Nanobody substitutions against a RING-type domain protein

The target was a RING-type domain-containing protein from Eumetazoa, and the sequence used may represent just one domain of it.

Target sequence: MHIDMLMERRIKLEALNNHIICTICQGYLIDATTVTECLHTFCKSCLVKHLEENNTCPTCQQVIHQSHPLNYISFDRTMQDIVYKLVPELQDSEFLEQTTVVGYFPTP

The binder was a nanobody (VHH), numbered here sequentially along its chain, as is the target.

Starting nanobody sequence: EVQLVESGGGLVQAGGSLRLSCAASGSIFSLSINRWYRQAPGKQRELVASIFVTGNTEYVDSVKGRFTISRDNAENTLYLQMNSLKPEDTAVYYCWDFNPRRGTDDYWGQGTQVTVSS

Co-folded model of the target and the binder:
Amino acid sequence: MHIDMLMERRIKLEALNNHIICTICQGYLIDATTVTECLHTFCKSCLVKHLEENNTCPTCQQVIHQSHPLNYISFDRTMQDIVYKLVPELQDSEFLEQTTVVGYFPTP
Amino acid sequence: EVQLVESGGGLVQAGGSLRLSCAASGSIFSLSINRWYRQAPGKQRELVASIFVTGNTEYVDSVKGRFTISRDNAENTLYLQMNSLKPEDTAVYYCWDFNPRRGTDDYWGQGTQVTVSS
Repeated sequence: MHIDMLMERRIKLEALNNHIICTICQGYLIDATTVTECLHTFCKSCLVKHLEENNTCPTCQQVIHQSHPLNYISFDRTMQDIVYKLVPELQDSEFLEQTTVVGYFPTP
Repeated sequence: EVQLVESGGGLVQAGGSLRLSCAASGSIFSLSINRWYRQAPGKQRELVASIFVTGNTEYVDSVKGRFTISRDNAENTLYLQMNSLKPEDTAVYYCWDFNPRRGTDDYWGQGTQVTVSS
């Protein structure tokens, strides 16, 4: 029983890891922002920059909105909290980046 | 303020090699997407290669197998190794930096000229 539960937990964590990585930059989610219709999540800066030239979801290619795609994305606090719990070093590296201090930054 | 300075361009015969460098200040490349772009006379600037936060790379078809993008995160330096150069590779090459943690602004170097003679 314990081994079955540990195996199931490891599989669930691996699936969660796939959801905490931004496919645009391939880094962990920073200011996790979700497209409200398709529920795909990206870094805020990555998604906003993509939407400057496009109106589609980077993952599924669905049109988010013909003219106002930025109105159909929202900060995903639950996802960001999960990312910080799974990769707590990420909060330290955000502090270090803001101060321009050279150091280790977690990447997938 | 991010500053990017390219070097390593020059004149080379077809079939030759060059290595471009791009030194950065004000950025942390381990958190960035970095790219090389190029612009030939009378043409639009085009993407050549990308290196992602993970270090994974992508290339435009015309340079696959000949060009290699890499970076040294400790030195904040981006490289482009260009082998088997062709006259059609003649262009000004630009490095590019985008850090998702610093907002939506991207940054460009001044460019370095690569000229490939027949």

The site on the target combined a loop running from Ile24 to Gly27, a helix carrying Ser45, Cys46, Val48 and Lys49, an acidic helical patch at Glu94 and Glu97, and the C-terminal tail around Phe105. In the starting design, the nanobody's CDR2 lay along the loop, CDR3 covered the Ser45 helix and reached the acidic patch, and CDR1 touched Glu97, Phe105 and Cys25. All structures and outcomes described here were computed, and none was measured. Each trial made one substitution in the working design, meaning the best design up to that point, and was judged against it.

1. N99K replaced a CDR3 asparagine that only grazed the target's Glu97. The nanobody was predicted to bind much more weakly, and the substitution was dropped. The variant could not be placed on the target with confidence, so there were no new contacts to interpret. A lysine near a glutamate might have seemed attractive, but Asn99 sat between the nanobody's Phe98 and Pro100, both in contact with the target, and may have mattered more for the shape of the loop.

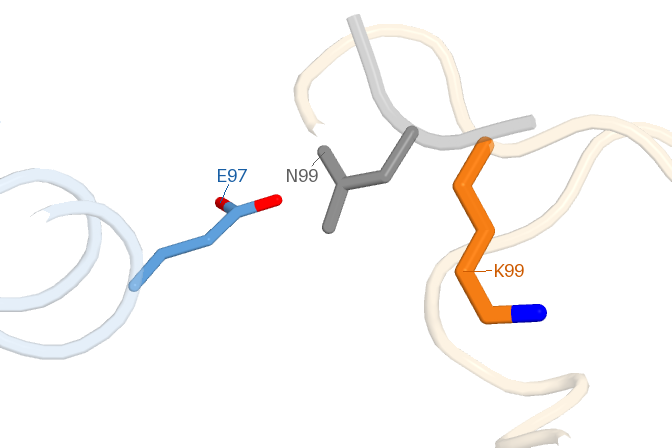
N99K is shown near the target's Glu97, with the old side chain in gray, the new one in orange and target residues in blue. Here and below, any dashes link polar atoms that lie close in one sampled model; a bond that most other predictions lack is treated as absent in the text.

2. N56M exchanged the CDR2 asparagine that hydrogen-bonded to the target's Gln26. The modelled interaction got far weaker, and Asn56 was retained. Methionine still lay against Gln26, but without the hydrogen bond, and the nanobody moved on the target. Its Thr54 also lost a hydrogen bond to Gln26, while its Leu31 and Val53 came away from the target's Phe105 and Thr107, respectively. The short amide had probably helped to fix the position of CDR2 in a way that a flexible, nonpolar side chain could not.

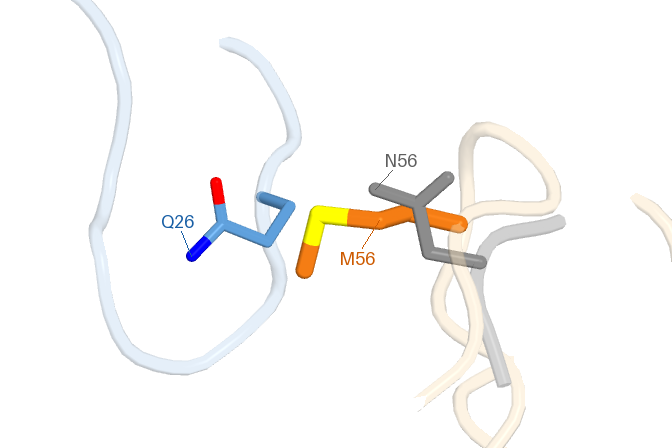
N56M is shown beside the target's Gln26.

3. G103A added a methyl group to the CDR3 glycine whose backbone hydrogen-bonded to the target's Ser45. This was expected to hurt badly and was not kept. Alanine made only marginal contact with Ser45. The nanobody also lost the salt bridge from Arg101 to the target's Glu97, the backbone hydrogen bond from Thr104 to the target's Lys49, and the contact of Val53 with the target's Gly27. Such widespread effects from so small a group suggested that the loop relied on glycine's conformational freedom or its lack of bulk.

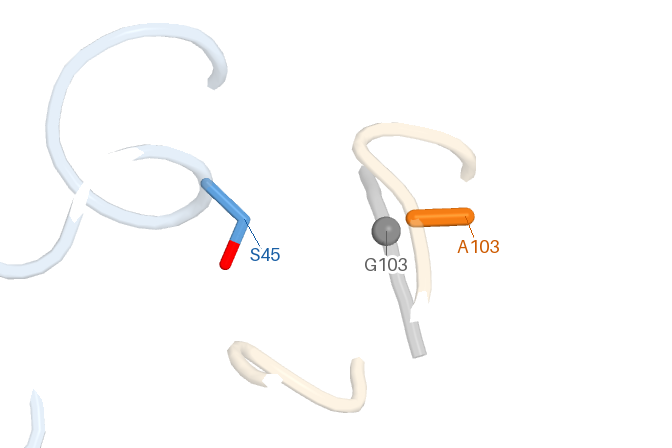
G103A is shown beside the target's Ser45.

4. V53I enlarged a CDR2 valine that rested against the target's Cys25, Gly27 and Thr107 and shared a main-chain hydrogen bond with Cys25. The variant was predicted to bind more tightly and became the working design. Isoleucine preserved the hydrogen bond and the contacts with Cys25 and Gly27, though not the one with Thr107. Elsewhere, the nanobody's Ile28 picked up the target's Thr100, and its Arg101 lost contact with Glu97, salt bridge included. A slightly larger aliphatic group may have fitted the target loop better, but the contacts alone did not account for the gain.

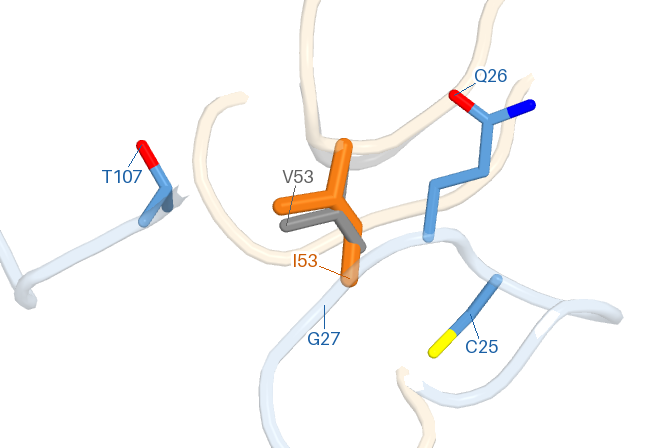
V53I is shown with the target's Cys25, Gln26, Gly27 and Thr107.

5. T104P altered a CDR3 threonine that touched the target's Ser45 and Val48 and made a backbone hydrogen bond to Lys49. Predicted binding was essentially unchanged, so the working design kept threonine. Proline held on to Val48 alone. The hydrogen bond and the Ser45 contact apparently contributed little, or else the stiffer backbone made up for their loss.

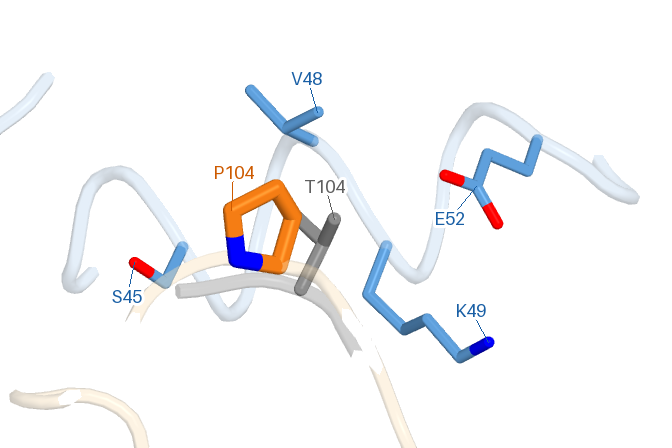
T104P is shown with the target's Ser45, Val48, Lys49 and Glu52.

6. G103R put a long, basic side chain on the CDR3 glycine, which in the working design now only brushed the target's Ser45. The modelled interaction got weaker, and the substitution was set aside. Arginine did form salt bridges with the target's Asp31 and Glu94. However, the nanobody's Thr104 left the target's Ser45 and Val48, its Ile28 left Thr100, and its Asp105 came close to the like-charged Glu52 of the target. The new ion pairs seemed to come at the price of a less well seated CDR3.

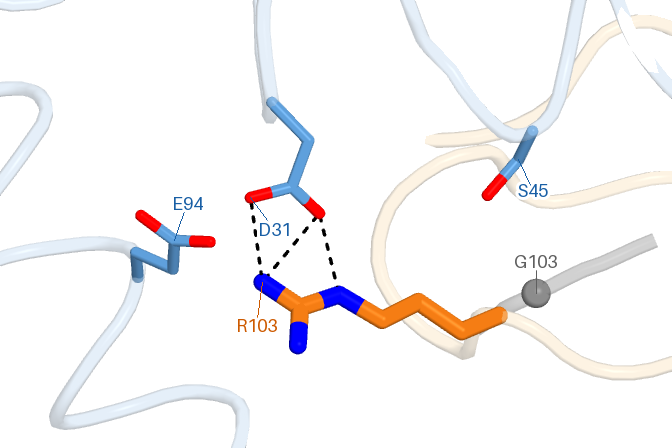
G103R is shown with the target's Asp31, Ser45 and Glu94.

7. I53Y introduced an aromatic ring where the nanobody's isoleucine lay against the target's Cys25 and Gly27 and hydrogen-bonded through its backbone to Cys25. Binding was predicted to be far weaker, and isoleucine stayed. No reliable arrangement of the complex emerged. A main-chain hydrogen bond requires the two chains to approach closely, and tyrosine was probably too bulky to allow that here.

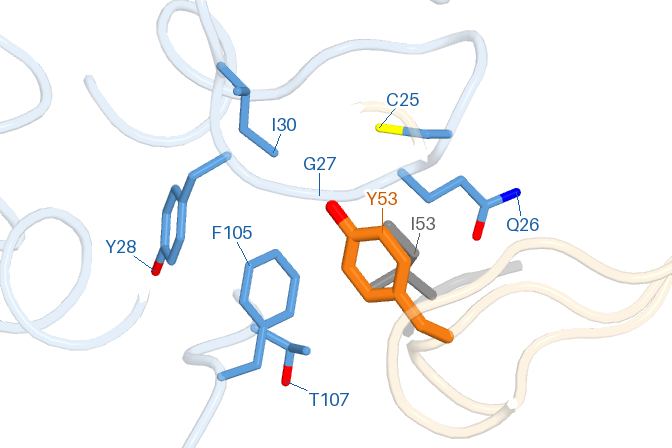
I53Y is shown with the target's Cys25 to Tyr28, Ile30, Phe105 and Thr107.

8. F98I removed the CDR3 aromatic ring that lay across the target's Ser45, Cys46 and Lys49. The modelled interaction weakened sharply, and the variant was discarded. The prediction did not settle on a trustworthy binding mode. Isoleucine is also hydrophobic, but it is smaller and branches near the backbone, so it likely could not cover the helix and the aliphatic stem of Lys49 as the flat ring had.

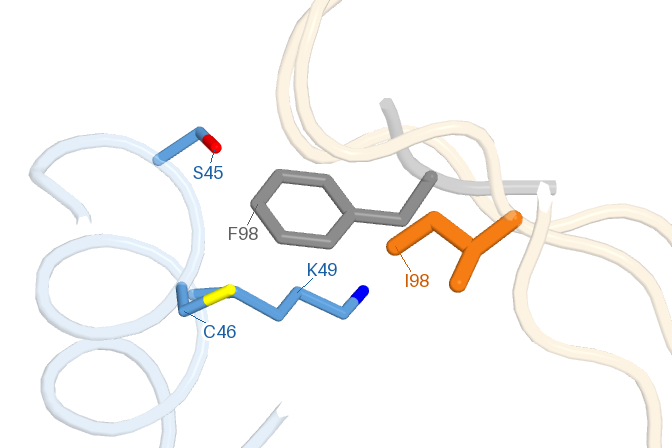
F98I is shown with the target's Ser45, Cys46 and Lys49.

9. G103D placed an acidic side chain on the CDR3 glycine at the edge of the target's Ser45. This was expected to hurt, and glycine was retained. Aspartate made a backbone hydrogen bond to Ser45, while the nanobody's Thr104 lost its own to the target's Lys49. That loss was unlikely to be the whole explanation, since T104P had tolerated it. With small, basic and acidic replacements all faring worse, the simplest inference was that this part of the loop did best with no side chain.

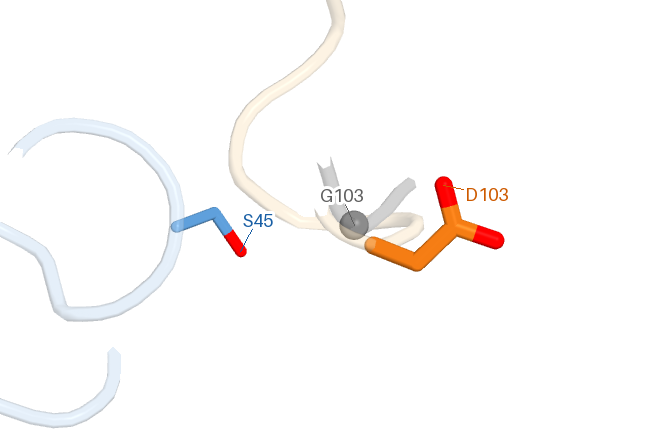
G103D is shown beside the target's Ser45.

10. F52Y added a hydroxyl to the CDR2 phenylalanine that covered the target's Ile24, Cys25 and Gln26. The variant was predicted to bind about as well as the working design and was not adopted. Tyrosine touched the same residues and gained no hydrogen bond. The ring presumably did the work, with the hydroxyl neither helping nor obstructing it.

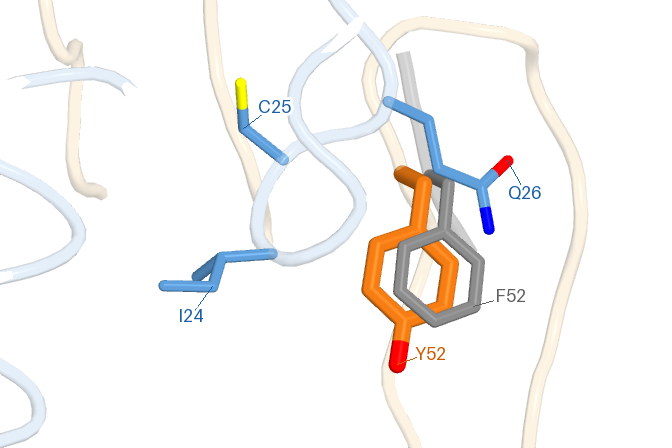
F52Y is shown with the target's Ile24, Cys25 and Gln26.

11. I28Y swapped a CDR1 isoleucine that leaned on the target's Thr100. The modelled interaction stayed at much the same strength, and the working design was left alone. Tyrosine gave up Thr100 and only skimmed the target's Val101 and Val102. This looked like a peripheral position, with room for a larger residue but little to gain from one.

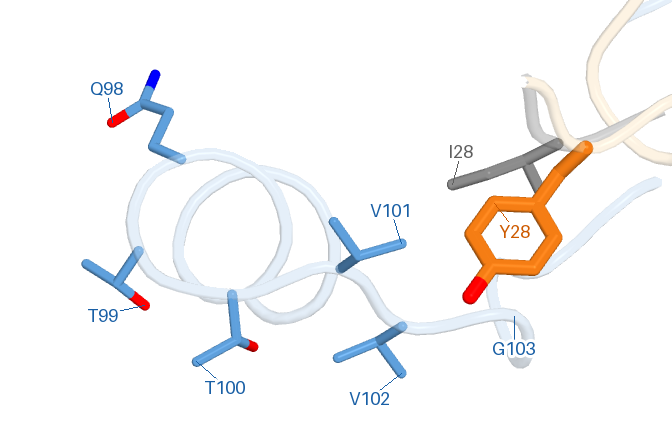
I28Y is shown with the target segment from Gln98 to Gly103.

12. N56Y put tyrosine in place of the CDR2 asparagine hydrogen-bonded to the target's Gln26. The nanobody was predicted to bind far more weakly, so asparagine remained. Tyrosine found no consistent partner on the target, and the nanobody again changed position. As with methionine, a larger residue had failed to reproduce the hydrogen bond, which supported the idea that the size and polarity of asparagine both suited Gln26.

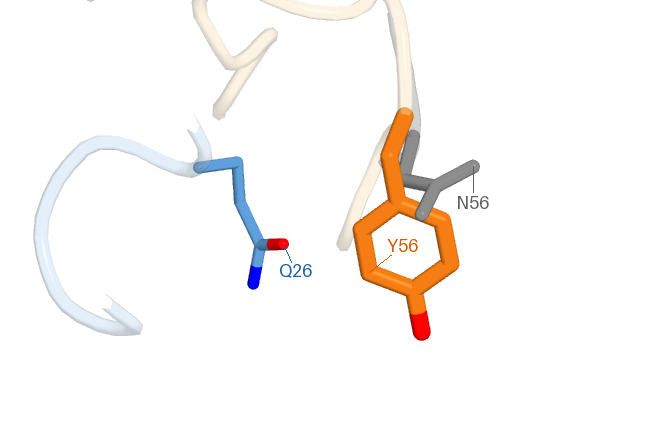
N56Y is shown beside the target's Gln26.

13. I53L moved the branch point of the CDR2 side chain that contacted the target's Cys25 and Gly27. This was expected to make no real difference, and the working design kept isoleucine. Leucine maintained those contacts and the main-chain hydrogen bond to Cys25, although the nanobody's Ile28 lost the target's Thr100. Taken with valine and tyrosine, this suggested that a medium-sized aliphatic group mattered more than its exact branching.

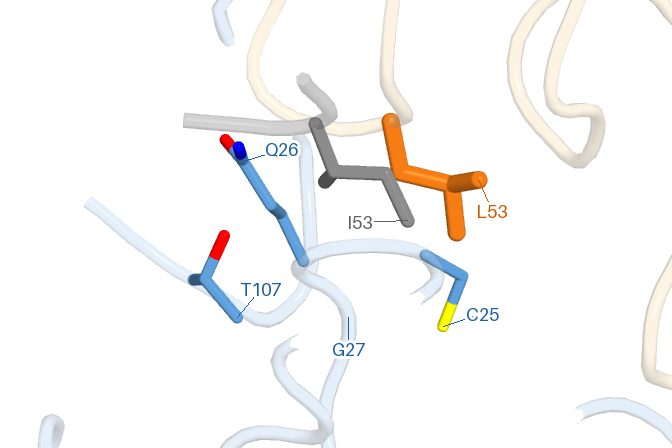
I53L is shown with the target's Cys25, Gln26, Gly27 and Thr107.

14. T104S trimmed a methyl group from the CDR3 threonine that touched the target's Ser45 and Val48 and hydrogen-bonded through its backbone to Lys49. The modelled interaction was about as strong as before, and the substitution was not carried forward. Serine lay against Ser45, Val48 and Lys49 but lacked the hydrogen bond. Like proline, it implied that neither that bond nor threonine itself was essential.

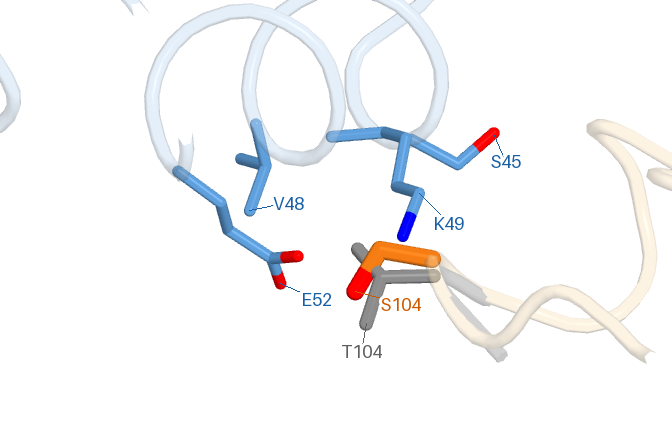
T104S is shown with the target's Ser45, Val48, Lys49 and Glu52.

15. D106E lengthened the CDR3 aspartate that lay against the target's Lys49 and formed a salt bridge with it. Predicted binding held roughly level, and aspartate stayed. Glutamate kept both the contact and the salt bridge, while the nanobody's Ile28 slipped off the target's Thr100. Lysine is long and flexible, so it could probably meet a carboxylate at either distance.

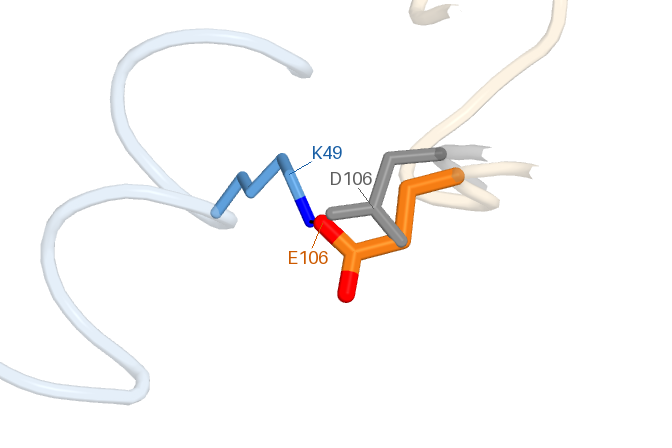
D106E is shown beside the target's Lys49.

16. T54N replaced a CDR2 threonine that hydrogen-bonded to the target's Gln26 and touched both it and Pro108. The modelled interaction got stronger, and the variant became the working design. Asparagine kept the hydrogen bond and the contact with Gln26 but let go of Pro108, and the nanobody's Ile28 traded the target's Thr100 for Phe105. An amide may pair with glutamine in better geometry than a hydroxyl does, and the new hydrophobic contact may also have contributed, though the two effects could not be separated.

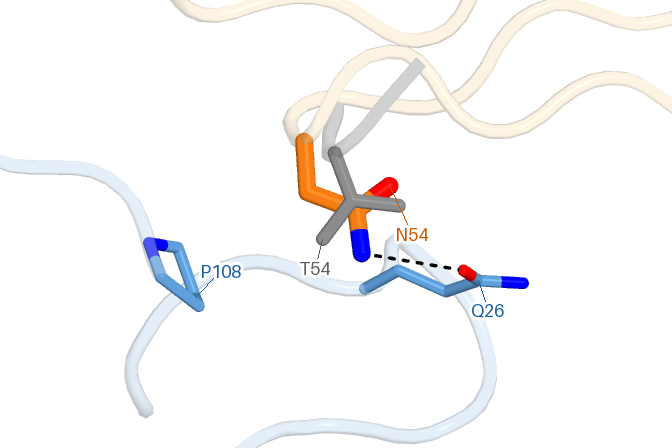
T54N is shown with the target's Gln26 and Pro108.

The best design overall carried V53I/T54N, at adjacent positions in CDR2. It was predicted to bind much more tightly than the starting nanobody, and its interface was modelled with confidence.

Final nanobody sequence: EVQLVESGGGLVQAGGSLRLSCAASGSIFSLSINRWYRQAPGKQRELVASIFINGNTEYVDSVKGRFTISRDNAENTLYLQMNSLKPEDTAVYYCWDFNPRRGTDDYWGQGTQVTVSS

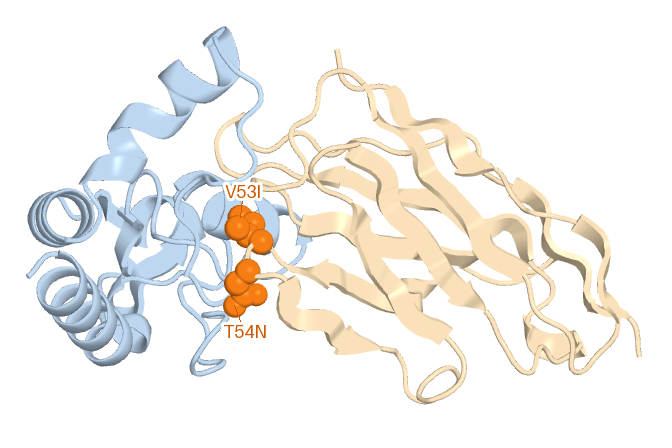
The whole final complex is shown with the target in pale blue, the nanobody in pale orange and the side chains that differ from the start as orange spheres.

Against this target, the predictions favored a close fit of CDR2 to the loop from Ile24 to Gly27. On the nanobody, that meant an aromatic ring at 52, either phenylalanine or tyrosine, and isoleucine or leucine at 53, with its backbone hydrogen-bonded to the target's Cys25. Asparagines at 54 and 56 were the preferred partners for the target's Gln26.

Over the target's Ser45 helix, they favored a CDR3 with phenylalanine at 98, asparagine at 99 and glycine at 103. The nanobody's Pro100 and its salt bridge from position 106 to the target's Lys49 were also features of the final interface, though proline was never replaced and only aspartate and glutamate were compared at 106. Nanobody positions 28 and 104 tolerated the alternatives tried.

The changes to avoid, by these predictions, were a bulky aromatic at nanobody position 53, large replacements for Asn56, loss of the ring at 98, lysine at 99 and a side chain at 103. Salt bridges to the target's acidic patch appeared less valuable than a well-seated CDR2 and CDR3, since the modelled interaction strengthened in a variant that lost such pairing and weakened in one that gained it.